# Shaping a nanobody against a PTS subunit IIA

The target is subunit IIA of a PTS sugar transporter from Bacillota, possibly a single domain of it. Its site is a patch of helices and loops that mixes hydrophobic side chains, exposed backbone and charged groups. The binder is a 123-residue nanobody. All structures and binding outcomes here are computed, and none is measured.

Target sequence: MIVVVMGHGGYAKGVKLNLEMIVGIPEFMHFIDLTKEDDLYSFKNKVDLLLQEFNEEEEVLFVCDLLGATPFRVAAEICVSHPGKYYTAAGLNAMALMEIGMTDNRGLSIEELANRAVETTRSAVAKFPE

Starting nanobody: QVQLQESGGGLVQAGSSLRLACAATGSIRSILAMGWYRQAPGKQRGMVAIINGNGYTNYADSVKGRFTISRDNAKNTVYLQMNSLKPEDTATYYCHAGVILAGYKRLFLAYYWGQGTQVTVSS

A model of the two together, with the target as the first chain:
């Protein structure tokens, strides 16, 4: 399975730096940012070029910064043409990203991985004091 | 809750091998990392080897090439194979785990230590 982190500006780079400090980067995680130099087509091309490096059997989870924004919409469009094999999530927190990068994901489908990441995010948000 | 049970320490001569084991028991949502730290008398506790849940490993420079960490995911157990032991490896070895636990309506990070197992390497 493959995980592709995508966002605006430095989001994906920031996630990468965060994970490097804690655990190192797993070979299955990849990072692409939509920069100010990109338009929709150049960004789509960056994503398509990365995906061409993987076997057709690979399952993919996209992790996007903002629900409904360009990185998410590009990912969702790709997922429609890969039913059951590609999923996209948005708004995951640092604990969900750590769980993706640090735990044994073998034996999970990509859908199960996405569901767990969403659940972890929802369950790991708090404020203090309550 | 979660308990870490260590085994496999002992007294050996320099050049010998030992294998430590640490089993994690209890209700764990996810194991993020498990590993081994050591502390000799008068010294600070220091990292020896860590393995993440996905199999990624990290070693202290002083043990690279001699020690190997591995895991059995089905048993939530990590092993430290210690080869070519030196007197400088003499220490109490502590298992350490970072995990995600489920609490009331919340997930949270928790860290656990084992009780320690003595490794003594004589000249």

Numbering runs sequentially along each chain, without an antibody scheme. Target residues are always labelled as such; all others belong to the binder.

Initially, CDR1 meets target E99, M102 and E119. CDR2 lies against target V23, G24 and the stretch from G101 to D104, while CDR3 reaches from target M95 to E130. Each variant is built on, and compared with, the incumbent: the best design so far.

## 1. Y56->M and L107->E

The binder is altered by Y56->M and L107->E, and its predicted grip is loosened. Y56 in CDR2 had packed against target V23 and G24. L107 in CDR3 had rested on target T120 and S123, with a backbone hydrogen bond to the latter. The variant has no reliable pose. Glutamate may suit a leucine's packing site poorly, but neither substitution is isolated.

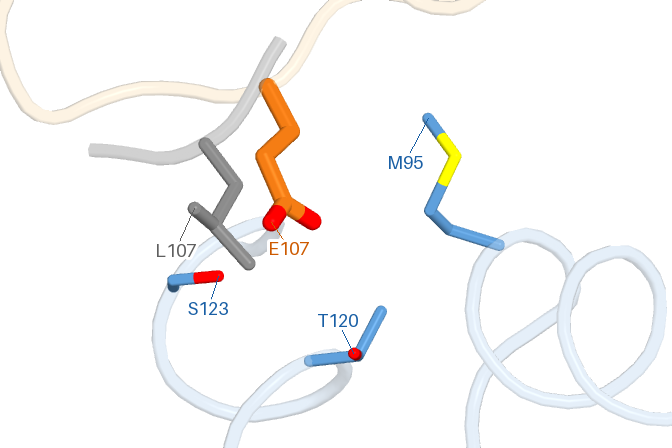
L107->E near target M95, T120 and S123, with the old side chain gray, the new one orange and target residues blue. The close-ups each come from a single predicted structure, whose polar contacts are dashed; the text follows the consensus of the predictions, so the two can differ.

## 2. N58->I

What N58->I produces is tighter predicted binding, and it is carried forward. Neither the polar asparagine nor the hydrophobic isoleucine makes steady target contact from this CDR2 position, and N54 loses a backbone hydrogen bond to target M102. The contacts do not explain the gain.

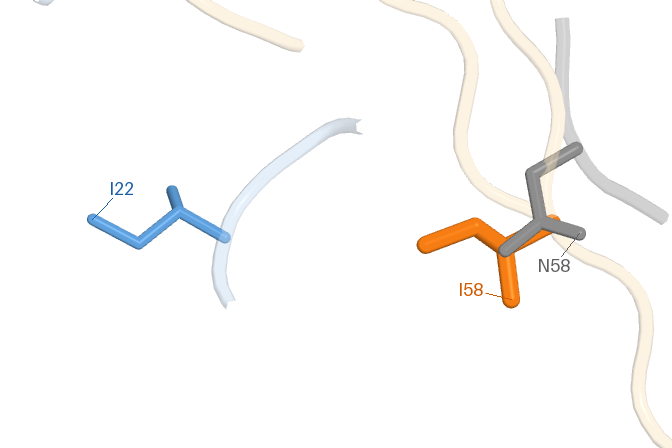
N58->I near target I22.

## 3. G53->N

The modelled effect of G53->N on target engagement is a large reduction. G53 in CDR2 had made a backbone hydrogen bond with target M102, whereas the variant cannot be placed with confidence. Glycine allows tight turns and close approach, so a side chain may strain this loop as it stands.

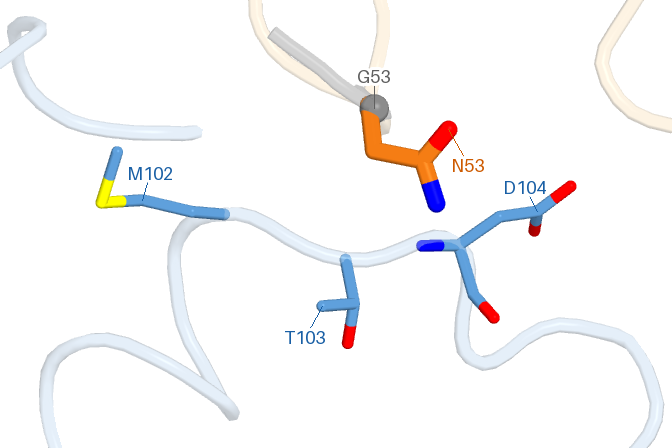
G53->N beside target M102, T103 and D104.

## 4. G53->S and Y56->R

The variant with G53->S and Y56->R is predicted to perform far worse than the incumbent. No dependable pose emerges to replace the G53 bond to target M102 or the Y56 packing on target V23 and G24. The added side chain at 53, the charge at 56, or both could be responsible.

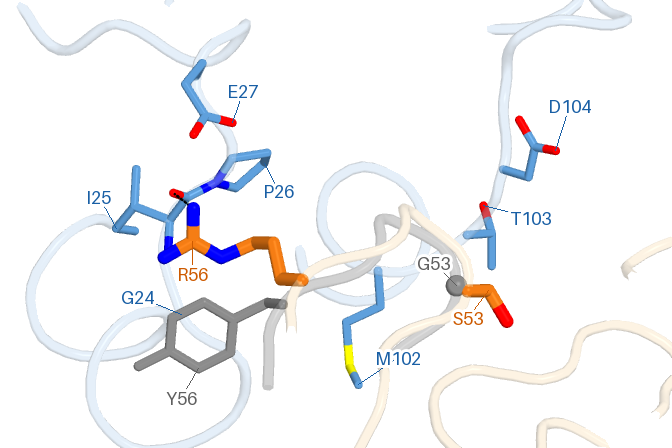
Y56->R and G53->S, with target G24 to E27 and M102 to D104.

## 5. R29->Y and L107->A

Once R29->Y and L107->A are in the sequence, expected affinity is much lower. R29 in CDR1 had formed salt bridges with target E99 and E119 and a hydrogen bond to target T120. Tyrosine lacks that charge, and alanine offers target T120 and S123 less surface than leucine. The pose is uncertain, and the two effects cannot be separated.

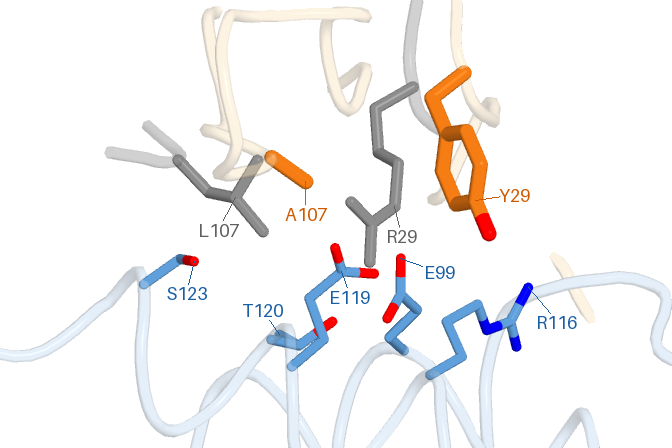
L107->A and R29->Y laid onto the earlier pose, near target E99, E119, T120 and S123.

## 6. R29->V

Altering the binder by R29->V alone greatly loosens its predicted grip, again leaving no trustworthy pose. Valine is short and neutral, unable to bridge target E99 and E119. This suggests that the acidic pair needs arginine's reach and positive charge, which tyrosine also fails to supply.

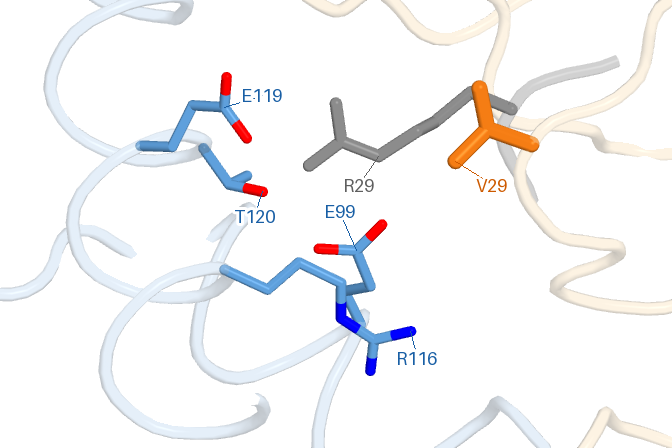
R29->V laid onto the earlier pose, near target E99, R116, E119 and T120.

## 7. Y56->F

Y56->F leaves predicted binding essentially unaltered, so the incumbent stays. Phenylalanine packs on target V23 and G24 as tyrosine does, and binder R106 gains contact with target A126. The tyrosine hydroxyl appears to add little on this nonpolar patch.

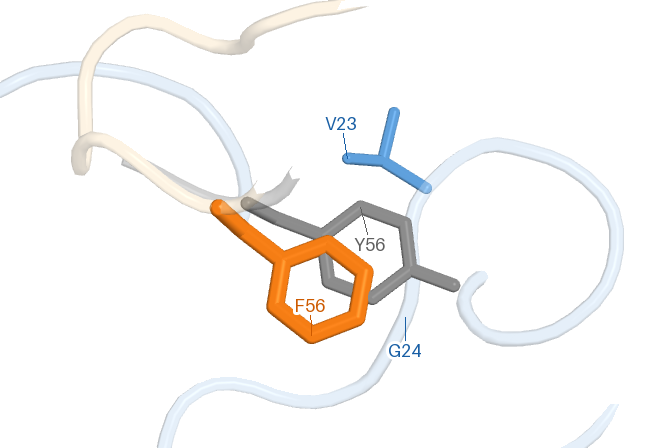
Y56->F against target V23 and G24.

## 8. N54->K

With N54->K, modelled target engagement falls sharply. In the incumbent, this CDR2 asparagine touches target F28 and hydrogen-bonds to the backbone of target G101 and T103. The lysine variant finds no convincing pose. A compact amide probably fits these backbone groups in a way a long, charged chain cannot.

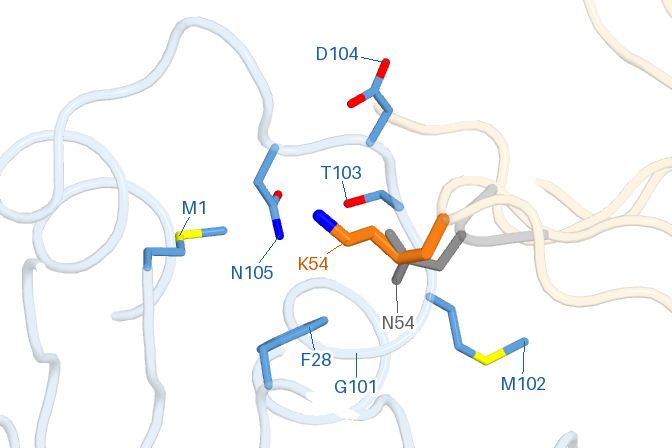
N54->K among target F28 and G101 to N105.

## 9. L107->F

The L107->F variant is predicted to outperform the incumbent, and replaces it. Phenylalanine keeps leucine's packing on target T120 and S123 and the backbone bond to the latter, while also reaching target E119. The broader ring plausibly covers more of this helix. Elsewhere, S30 hydrogen-bonds to target R116 and R29 to its backbone, although this brings two positive charges close.

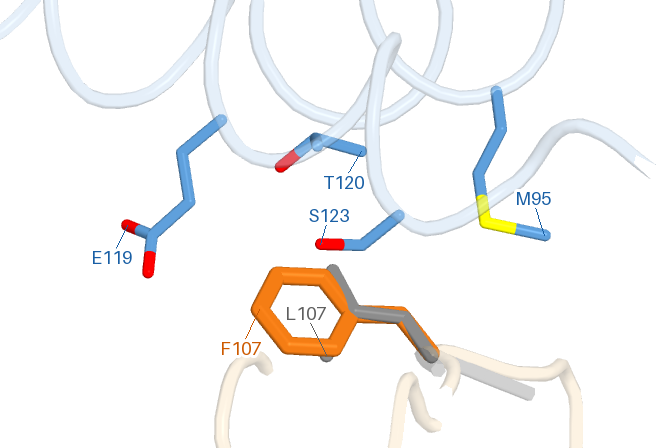
L107->F with target M95, E119, T120 and S123.

## 10. G53->N and Y56->M

With G53->N and Y56->M in the sequence, expected affinity is lower. N53 keeps the backbone bond to target M102 and adds packing on target T103, while M56 trades contact with target V23 for target I25. N54 now touches target M102, and framework R71 comes near the like-charged target R106. Additional contacts evidently need not mean a better fit.

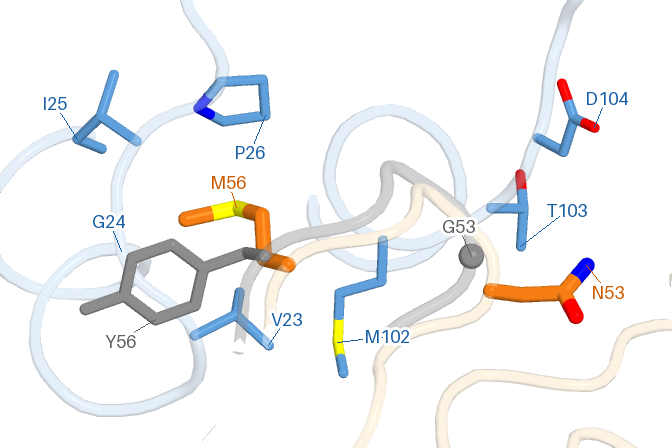
Y56->M and G53->N, with target V23 to P26 and M102 to D104.

## 11. G53->N

The binder is altered by G53->N alone, now alongside F107, and its predicted grip is greatly loosened. N53 again bonds to target M102 and adds contact with target T103, with R71 close to target R106. Since the previous variant loses less and differs only at 56, methionine there appears to offset some of the cost.

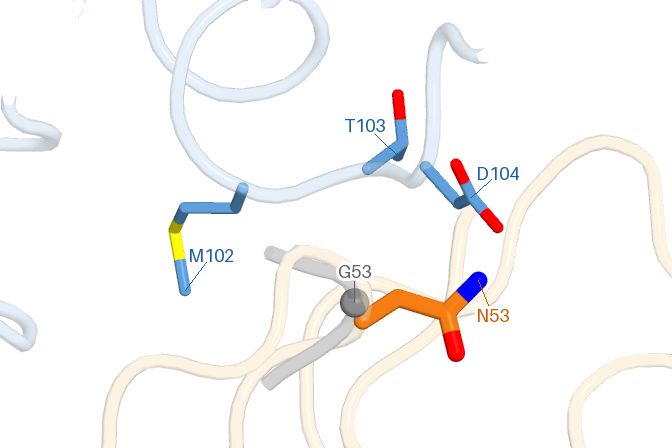
G53->N next to target M102, T103 and D104.

## 12. G53->T

What G53->T produces is much weaker predicted binding. Threonine preserves the backbone bond to target M102 and adds packing on target T103 and D104, while N54 touches target M102. The contacts show no obvious fault, though a branched side chain may fit this loop awkwardly.

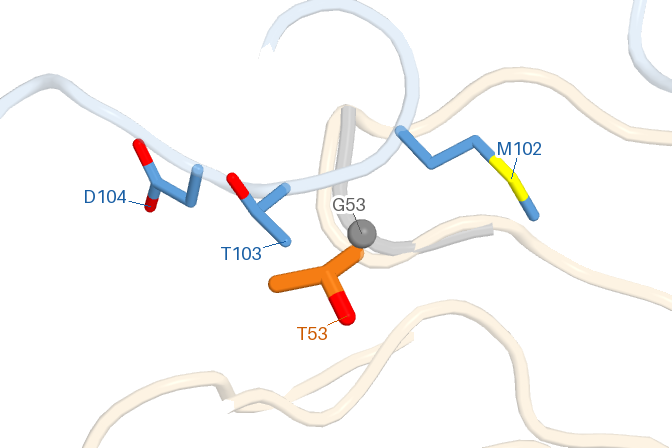
G53->T beside target M102, T103 and D104.

## 13. G53->L

The computed effect of G53->L is strongly reduced engagement. Where glycine had bonded to the backbone of target M102, leucine yields no credible pose. Polar and hydrophobic replacements have both fared badly, suggesting a problem of space or shape in the present loop.

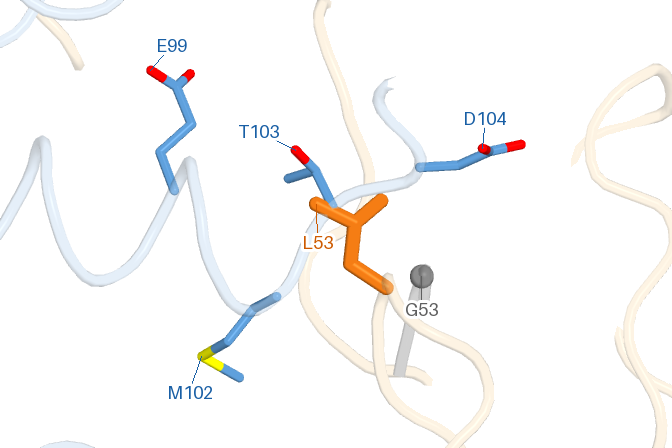
G53->L laid onto the earlier pose, near target E99 and M102 to D104.

## 14. N52->S and G53->N

The variant combining N52->S and G53->N is predicted to perform better, and becomes the incumbent. N52 had packed on target V23, whereas the smaller S52 only grazes target M102. N53 keeps the backbone bond to target M102, packs on target T103 and now hydrogen-bonds to the backbone of target D104. N54 gains packing on target M102 and T103. Meanwhile, S30 loses its bond to target R116, R29 eases away from that charge, and R71 nears target R106.

G53->N alone is very costly in the same background, so serine reverses its effect, perhaps by giving the loop room to settle. N52->S is not tested alone.

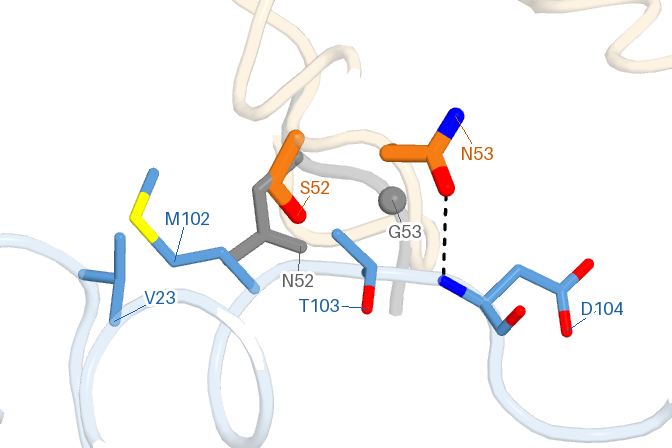
G53->N and N52->S, with target V23 and M102 to D104.

## 15. I31->L

Once I31->L is in the sequence, expected affinity is far lower. Both isomers merely brush target T103 from CDR1, yet N53 loses its bond to target D104 and N54 its packing on target T103. Isoleucine's shape may therefore support CDR2 from within the binder.

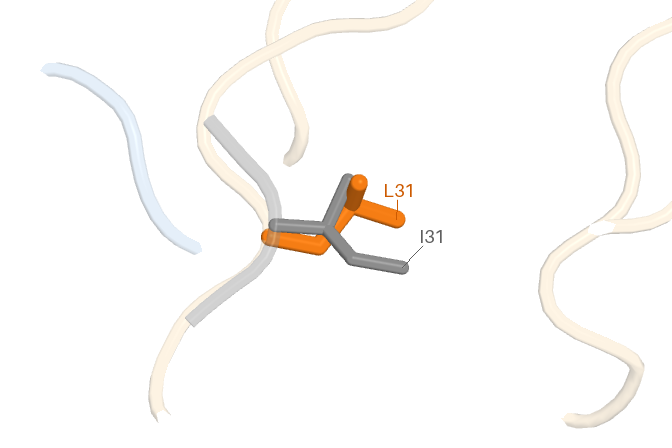
I31->L, with no target residue close enough to be drawn.

## 16. Y56->M

Altering the binder by Y56->M tightens its predicted grip, and the substitution is kept. In the incumbent, Y56 packs only on target V23, while M56 extends along target V23, G24, I25 and P26. A flexible hydrophobic chain probably follows this loop better than a rigid ring. I58 now reaches target V23, and S30 regains its bond to target R116, with R29 again near that charge.

This agrees with the comparison of variants 10 and 11, and points to glutamate as the likely liability in variant 1.

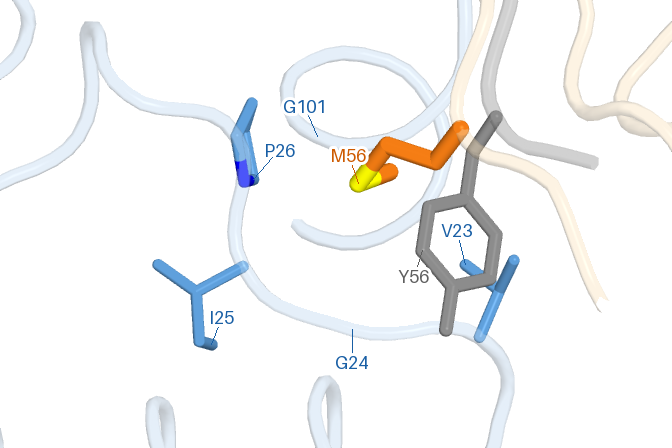
Y56->M along target V23 to P26, near target G101.

## 17. F107->G

F107->G produces far weaker predicted binding, with no well-defined pose. Phenylalanine had covered target E119, T120 and S123. Glycine removes that surface, and its flexibility may also unsettle the backbone bond to target S123.

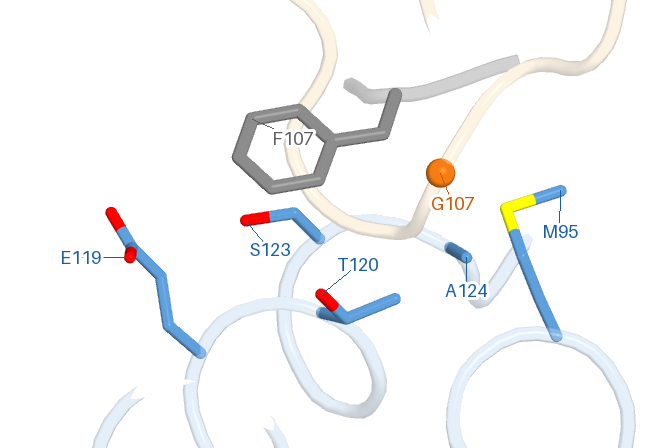
F107->G laid onto the earlier pose, near target M95, E119, T120, S123 and A124.

## The resulting design

Variant 16 is the overall best, carrying N52->S, G53->N, Y56->M, N58->I and L107->F. Its modelled interface is confident, and it is predicted to bind far better than the starting nanobody.

Final nanobody: QVQLQESGGGLVQAGSSLRLACAATGSIRSILAMGWYRQAPGKQRGMVAIISNNGMTIYADSVKGRFTISRDNAKNTVYLQMNSLKPEDTATYYCHAGVILAGYKRFFLAYYWGQGTQVTVSS

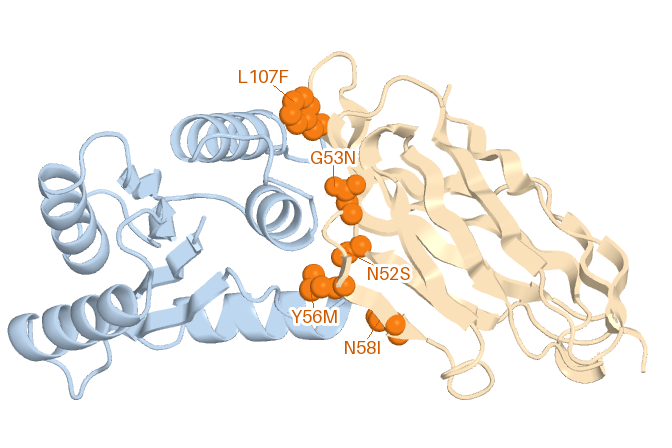
The final complex, with the target pale blue, the binder pale orange and side chains that differ from the start as orange spheres.

## What this target wants

The predictions favor arginine at 29, bridging target E99 and E119, and a large hydrophobic side chain at 107, preferably phenylalanine, on the neighboring helix surface. They favor methionine at 56 along target V23 to P26, and isoleucine at 58, whose initial benefit is unexplained. The target backbone from G101 to D104 suits asparagine at 54, together with asparagine at 53 when 52 is serine.

Untested positions complete the modelled interface: L32, I100 and L109 cover the target's methionines, S30 and N73 supply hydrogen bonds, and binder R106 pairs with target E130.

The predictions disfavor removing the charge at 29, lysine at 54, leucine in place of I31, and glycine at 107, with alanine and glutamate there also suspect. While N52 remains, they favor leaving G53 without a side chain.